# Side-chain preferences of a minibinder against a WH1 domain-containing protein

Target, a WH1 domain-containing protein from Bilateria: MGEQPIYTTKAHVFQIDPSTKKKWLPASSQAISVSFYYDSTRKTYRIISVDGSKAVINSTITPNMTFTKTSGKFGQWSDARAGTVYGLGFSSEADLSKFMEKFKEVKELTRQYHNGEAPVNPAPPPSLSHRHQRQHGTCSARDPPPPQSAGES

Starting design, an 89-residue minibinder: MSDAKKMKLDFEELFKNVPFGKMSPKEIRKTFTRQAKKILKKYKVPEDELIQIAGNNFFLLMKNPKLSAEQKKVMADVVNEEFMKALEQ

This is the structural model for those sequences.
Amino acid sequence: MGEQPIYTTKAHVFQIDPSTKKKWLPASSQAISVSFYYDSTRKTYRIISVDGSKAVINSTITPNMTFTKTSGKFGQWSDARAGTVYGLGFSSEADLSKFMEKFKEVKELTRQYHNGEAPVNPAPPPSLSHRHQRQHGTCSARDPPPPQSAGES
Amino acid sequence: MSDAKKMKLDFEELFKNVPFGKMSPKEIRKTFTRQAKKILKKYKVPEDELIQIAGNNFFLLMKNPKLSAEQKKVMADVVNEEFMKALEQ
Repeated sequence: MGEQPIYTTKAHVFQIDPSTKKKWLPASSQAISVSFYYDSTRKTYRIISVDGSKAVINSTITPNMTFTKTSGKFGQWSDARAGTVYGLGFSSEADLSKFMEKFKEVKELTRQYHNGEAPVNPAPPPSLSHRHQRQHGTCSARDPPPPQSAGES
Repeated sequence: MSDAKKMKLDFEELFKNVPFGKMSPKEIRKTFTRQAKKILKKYKVPEDELIQIAGNNFFLLMKNPKLSAEQKKVMADVVNEEFMKALEQ
């Protein structure tokens, strides 16, 4: 397992009943952590949310996925592999906006990989690389000649 | 404004203007079913957008502090029932 958390937020989780029903169900009773992960072994991004020991979301991002903002605090995306639609309810509009921005970023990175483009900047593990992530990371030659964008835009 | 956006706003106005929290579960089921059917018939909304609106309605109901757990369950059931009927047409 080569997954590293990239971004974490809190949201109430909902999903369409995977038994091919069109019914919404609450997937969490409270706001729980929802995180983006990068799996460096598989070169894929996933959205994962766990409630206790149960994976409530395990969604591998594909280039054709879109996060749709339905209202200021609710948005959703369809996952054809999981056979469901995941819905997230946020406590603030700002949290939804940040999640949507990260989703778009990850979707674009996934599209670039599928088109044979190297990921421009795979997200580093947040807990292991505090200050070293901003400029000349700890292992600038660790990836096959990566772009050296040390936090500058 | 698209039919989906109009439908979404009609449901939001319904939740704002009707004091469901002051009603019995029976009154809620009768009133909300009638109003949901009316709104769903009013517009032609594609299937993917109906699913989105149903999800937003579900979220709004579940997070409404003025509704008891029983009131929330009844309203959520109506959303699922009426939107499922619309999706099957």

The site lies mainly on the target's strands, which present the aromatic residues F14, W24 and F74, together with H12, I16 and P26. It also includes a polar patch formed by target T68, T70, S71 and Q76, and a lysine-rich loop from T20 to K23. The binder meets this surface chiefly through helix 3, with additional contacts from helices 1 and 4.

All structures and outcomes here are computed by a prediction model, not measured, and real binding may differ. Each trial makes one mutation in the template, the best design up to that point, and only an improvement replaces the template.

## Trial 1. F58A

F58A, in helix 3, leaves computed binding about the same, and the starting design remains the template. The phenylalanine rests against target F14, W24 and P26, whereas alanine reaches only F14. Binder M62 meanwhile gains a contact with target H12, which may help offset the loss of the ring.

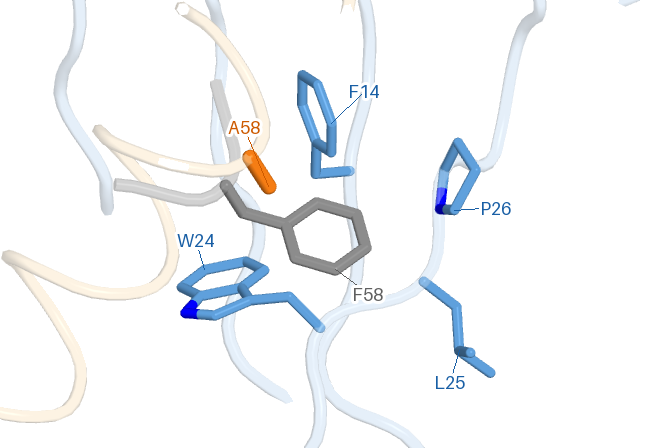
F58A beside target F14, W24, L25 and P26, with the old side chain in gray, the new one in orange and target residues in blue. The close-ups each come from a single predicted structure, whose polar contacts are dashed; only those that persist from model to model count as bonds in the text.

## Trial 2. M62L

M62L, in helix 3, is predicted to destabilize the complex severely. Methionine lies against target F14, but the leucine variant cannot be placed reliably on the target. Since both residues are hydrophobic, shape is the likely issue: the shorter, branched leucine may not fit against the ring as a flexible methionine does.

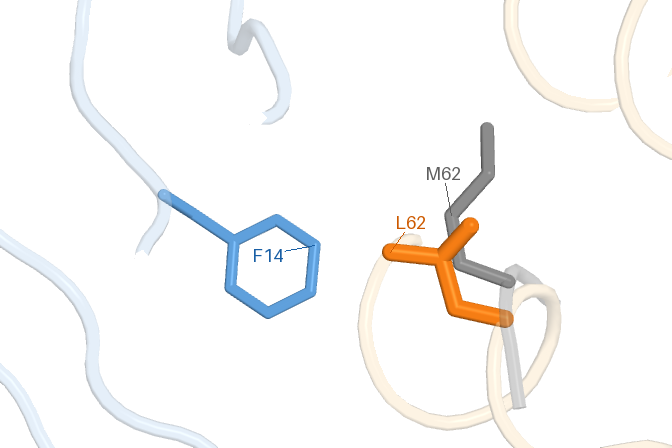
M62L superimposed on the template's pose, with target F14.

## Trial 3. G55I

With G55I, computed binding goes down sharply. This helix 3 glycine only grazes target W24 and F74, and the variant has no dependable binding mode. Having no side chain here probably lets the helix approach the aromatic rings closely, leaving too little room for isoleucine.

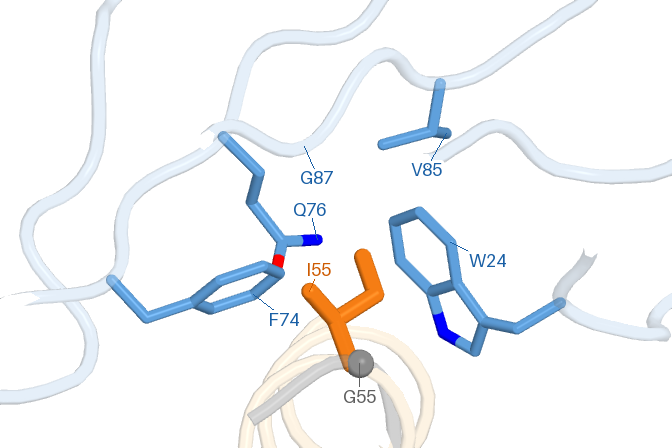
G55I overlaid on the template's pose, with target W24, F74, Q76, V85 and G87.

## Trial 4. K8M

K8M, in helix 1, is predicted to stabilize the complex and is carried forward. Lysine contacts target T70, and methionine keeps that contact while extending to S71. An uncharged chain may settle against these small residues more easily, since it avoids the cost of partly removing a charge from water.

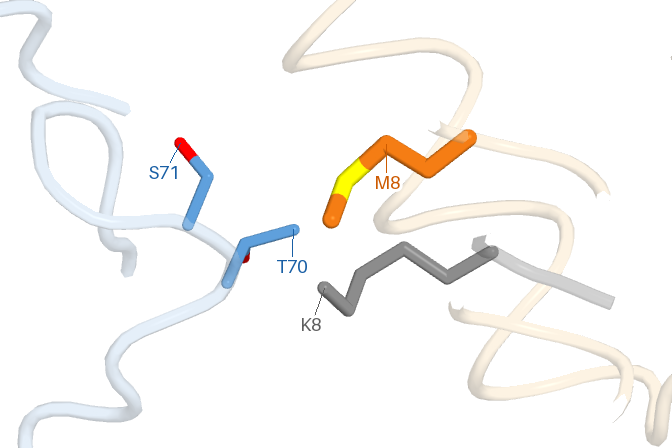
K8M with target T70 and S71.

## Trial 5. Q52R

Computed binding goes up with Q52R, and the template becomes K8M/Q52R. From helix 3, glutamine touches target T70 and Q76. Arginine retains both and also reaches T68, which suggests that a larger side chain covers this polar patch more fully.

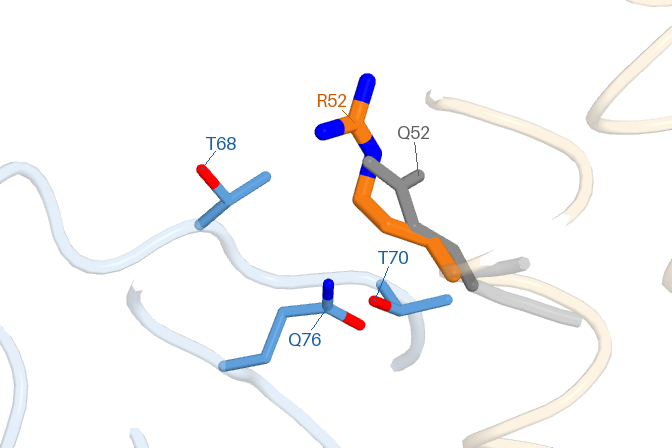
Q52R with target T68, T70 and Q76.

## Trial 6. F59H

F59H causes a large drop in computed binding. In the template, this helix 3 phenylalanine sits among target F14, K73, F74 and G89, while the histidine variant yields no trustworthy arrangement of the two chains. Histidine keeps a flat ring but is smaller and more polar, probably a poor match for a pocket lined with phenylalanines.

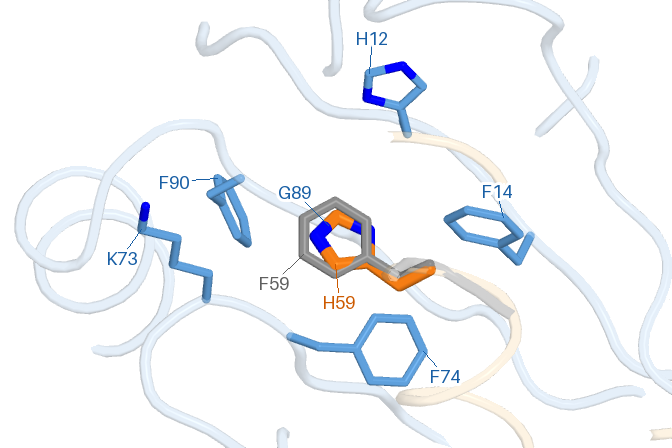
F59H placed on the template's pose, with target H12, F14, K73, F74, G89 and F90.

## Trial 7. A76M

A76M, in helix 4, raises computed binding, making K8M/Q52R/A76M the template. Alanine has no consistent contact with the target, whereas methionine brushes target P26. Binder M62 also gains contacts with target H12 and P26. Because the direct contact is so light, the benefit may come partly from better packing of neighboring side chains.

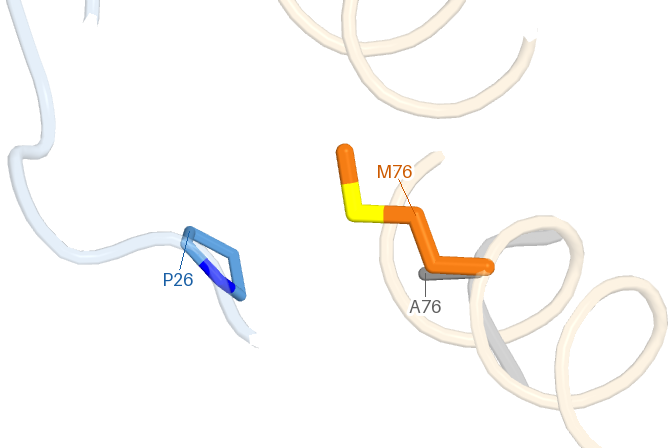
A76M with target P26.

## Trial 8. N80W

N80W, in helix 4, is predicted to destabilize the complex greatly. Asparagine lies against target K23 and forms a hydrogen bond to the backbone of target W24. With tryptophan, the binder's position becomes uncertain. The bulky indole presumably cannot fit where the small amide meets the target's main chain.

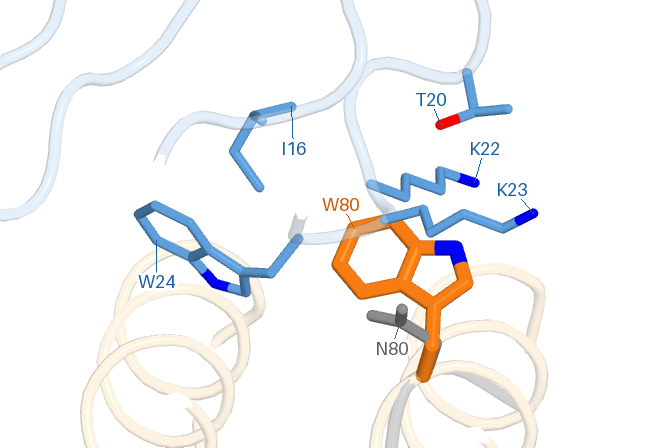
N80W superimposed on the template's pose, with target I16, T20, K22, K23 and W24.

## Trial 9. N56A

Computed binding falls steeply with N56A, in helix 3. Asparagine forms a hydrogen bond to target S71 and touches F74. Alanine contacts target T70 and F74 but cannot make that bond, and binder M8 loses its contacts with target T70 and S71. The hydrogen bond may therefore help hold this whole edge of the interface in place.

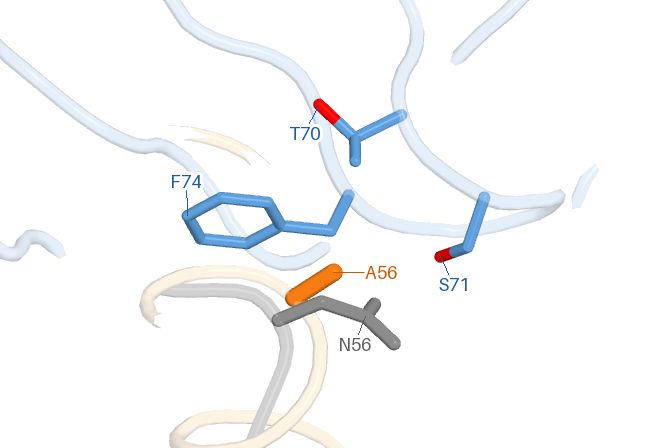
N56A with target T70, S71 and F74.

## Trial 10. N56H

N56H lowers computed binding, though less drastically than alanine. Histidine preserves the hydrogen bond to target S71 and lies against T70, S71 and F74. However, binder M8 loses contact with target S71, and binder R52 with target T70. Taken together, the two variants suggest that the bond matters and that asparagine supplies it with less disturbance to its neighbors.

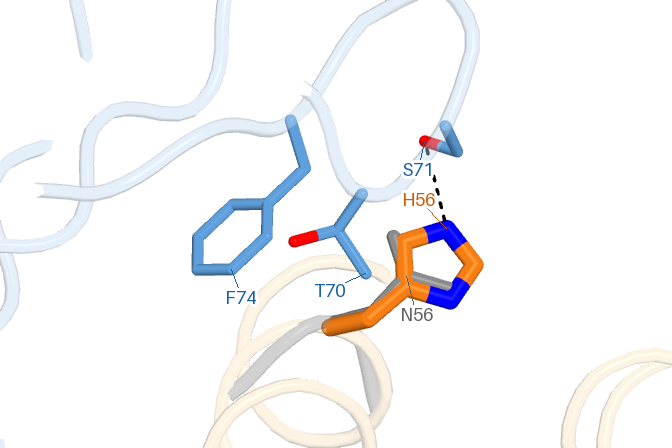
N56H with target T70, S71 and F74.

## Trial 11. G55W

G55W is predicted to be strongly destabilizing. The glycine's light contact with target W24 and F74 gives way to a complex that cannot be modelled with confidence. Tryptophan can stack with aromatic residues when space allows, but this result, like that for isoleucine, suggests that helix 3 passes too close to accommodate a bulky group.

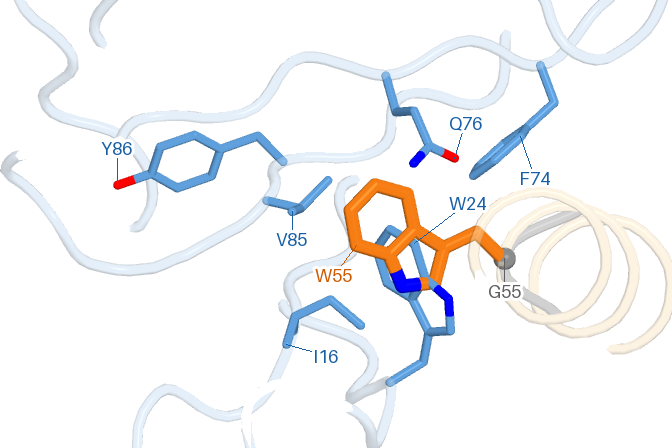
G55W overlaid on the template's pose, with target I16, W24, F74, Q76, V85 and Y86.

## Trial 12. N80Q

N80Q sends computed binding far down. Like asparagine, glutamine touches target K23 and forms a hydrogen bond to the W24 backbone. Elsewhere, binder E47 gains a salt bridge to target K22, binder F59 reaches target H12, and binder F58 loses target L25. These contacts do not explain so large a loss, although the extra methylene could strain the fit of helix 4.

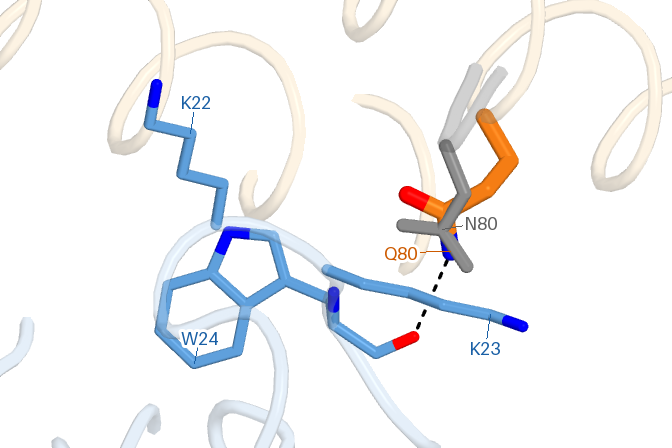
N80Q with target K22, K23 and W24.

## Trial 13. M84D

For M84D, in helix 4, the prediction is a much less stable complex. Methionine rests against target K23, whereas aspartate loses that contact and only skims K22. An acidic residue might seem suited to a lysine-rich loop, but no salt bridge appears. Nonpolar packing along the lysine's carbon chain is probably more useful at this position.

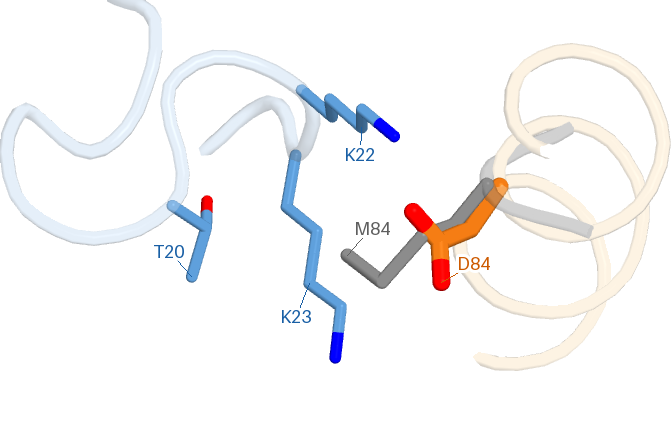
M84D with target T20, K22 and K23.

## Trial 14. A54Y

Computed binding goes down markedly with A54Y. This helix 3 alanine makes only glancing contact with target W24, and the tyrosine variant finds no well-defined position on the target. As with the adjacent binder G55, the light contact probably reflects a tight space that a large ring would crowd.

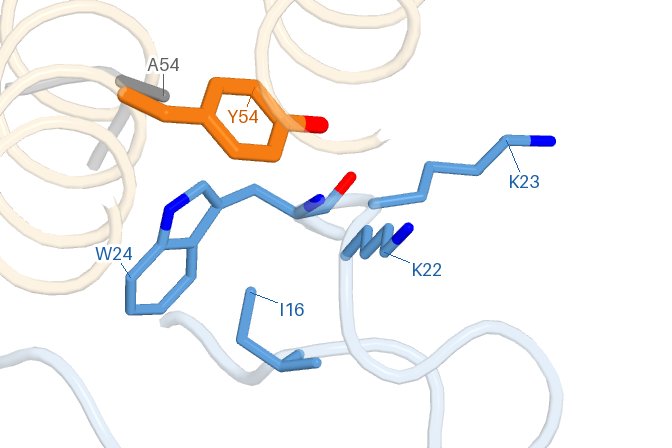
A54Y placed on the template's pose, with target I16, K22, K23 and W24.

## Trial 15. F59M

F59M is predicted to destabilize the complex severely. The phenylalanine's seat among target F14, K73, F74 and G89 has no reliable counterpart in the variant, whose placement is uncertain. Methionine is hydrophobic but has no ring, and histidine has a ring but is polar, so this pocket appears to need both hydrophobicity and an aromatic shape.

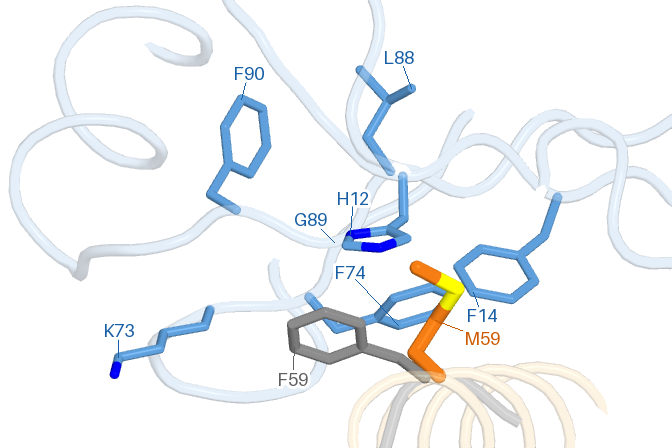
F59M superimposed on the template's pose, with target H12, F14, K73, F74, L88, G89 and F90.

## Trial 16. F58A

Made this time in K8M/Q52R/A76M, F58A is predicted to stabilize the complex and joins the template. Alanine keeps the contact with target F14 and gives up W24, L25 and P26. Binder F59 gains target H12 and F90, and binder M76 settles against target P26, while binder M62 loses H12.

The same mutation is neutral in trial 1, so its effect depends on the surrounding sequence. Removing the ring may let M76 take over at target P26 and F59 sit deeper, but no variant isolates which earlier mutation makes the difference.

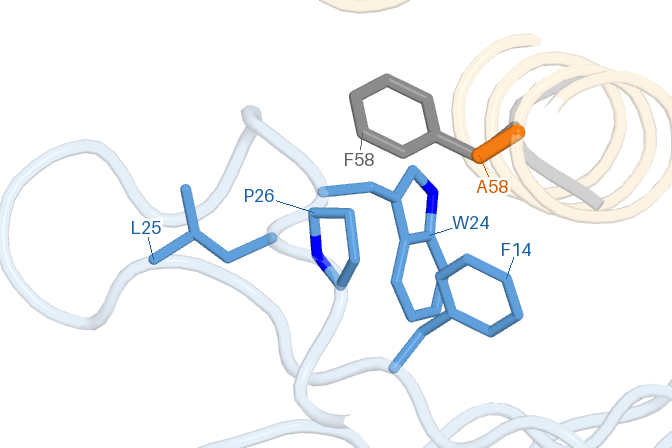
F58A with target F14, W24, L25 and P26.

## Trial 17. R52Y

Computed binding is essentially unchanged by R52Y, so the template keeps arginine. Tyrosine holds the contacts with target T70 and Q76 but not T68. Binder N56 trades packing against target F74 for packing against S71, and binder M8 loses target T70. Neither a positive charge nor the T68 contact seems indispensable when another large side chain with a polar tip covers the patch.

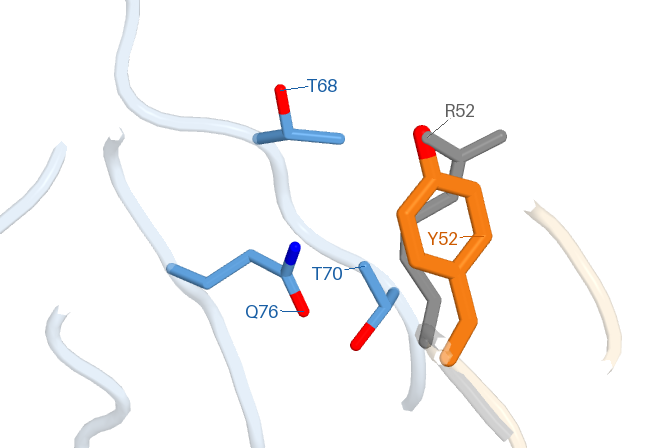
R52Y with target T68, T70 and Q76.

## Trial 18. L87T

L87T, near the end of helix 4, has little effect on the predicted stability of the complex and is not carried forward. Leucine leans against target K22, and threonine keeps this contact while adding a hydrogen bond to it. Binder K63 also comes close to the like-charged target K73. That repulsion may cancel the gain, or the new bond may be worth little in competition with water.

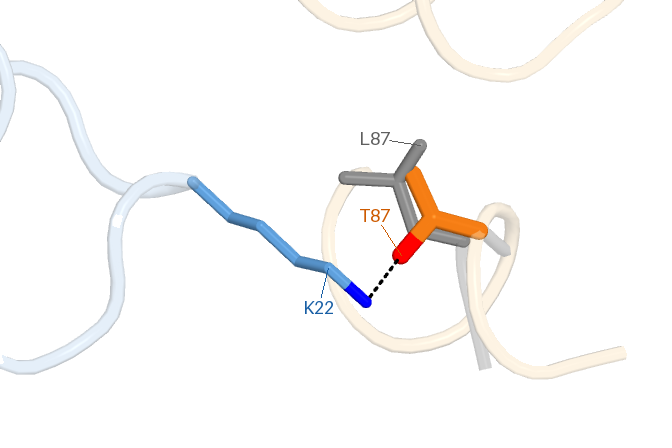
L87T with target K22.

## The resulting design

The best design of the series is K8M/Q52R/F58A/A76M. Its computed binding is far above that of the starting design, and its interface is predicted with confidence.

Final sequence: MSDAKKMMLDFEELFKNVPFGKMSPKEIRKTFTRQAKKILKKYKVPEDELIRIAGNNAFLLMKNPKLSAEQKKVMMDVVNEEFMKALEQ

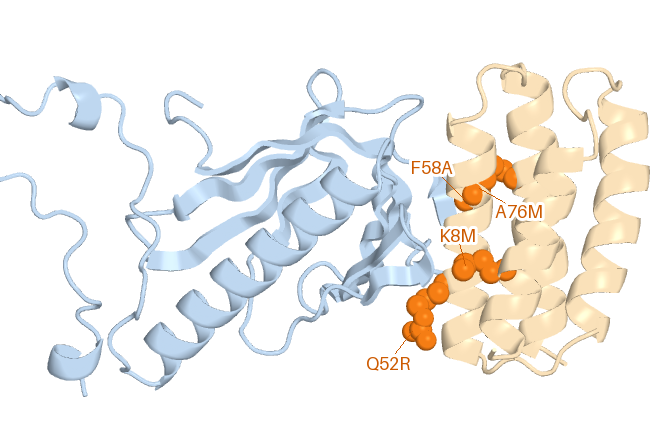
The whole final complex, with the target in pale blue, the binder in pale orange and the side chains changed by K8M/Q52R/F58A/A76M as orange spheres.

## What the predictions favor against this target

At the center of the interface, the predictions favor a close fit between helix 3 and the target's aromatic surface. Phenylalanine is preferred at binder position 59, beside target F14 and F74, and methionine at position 62, against target F14 and P26. Small residues are favored at binder positions 54 and 55, next to target W24. Alanine is also preferred at position 58 once the binder carries M8, R52 and M76, the last of which covers target P26.

Around this core, asparagines are favored for the hydrogen bonds from binder position 56 to target S71 and from position 80 to the backbone of target W24. Binder I51 also touches W24 and forms a backbone hydrogen bond to it, although no trial varies that position. Toward the edges, methionine suits binder position 8, against target T70 and S71, and position 84, against target T20 and K23. Binder position 52 accepts arginine or tyrosine, and position 87 leucine or threonine.

The predictions argue against bulky residues at binder positions 54 and 55, removal or enlargement of the amide at 56, larger side chains at 80, and aspartate at 84. They also call for caution with seemingly mild exchanges, since M62L, F59M, F59H and N80Q each bring a large loss in computed binding.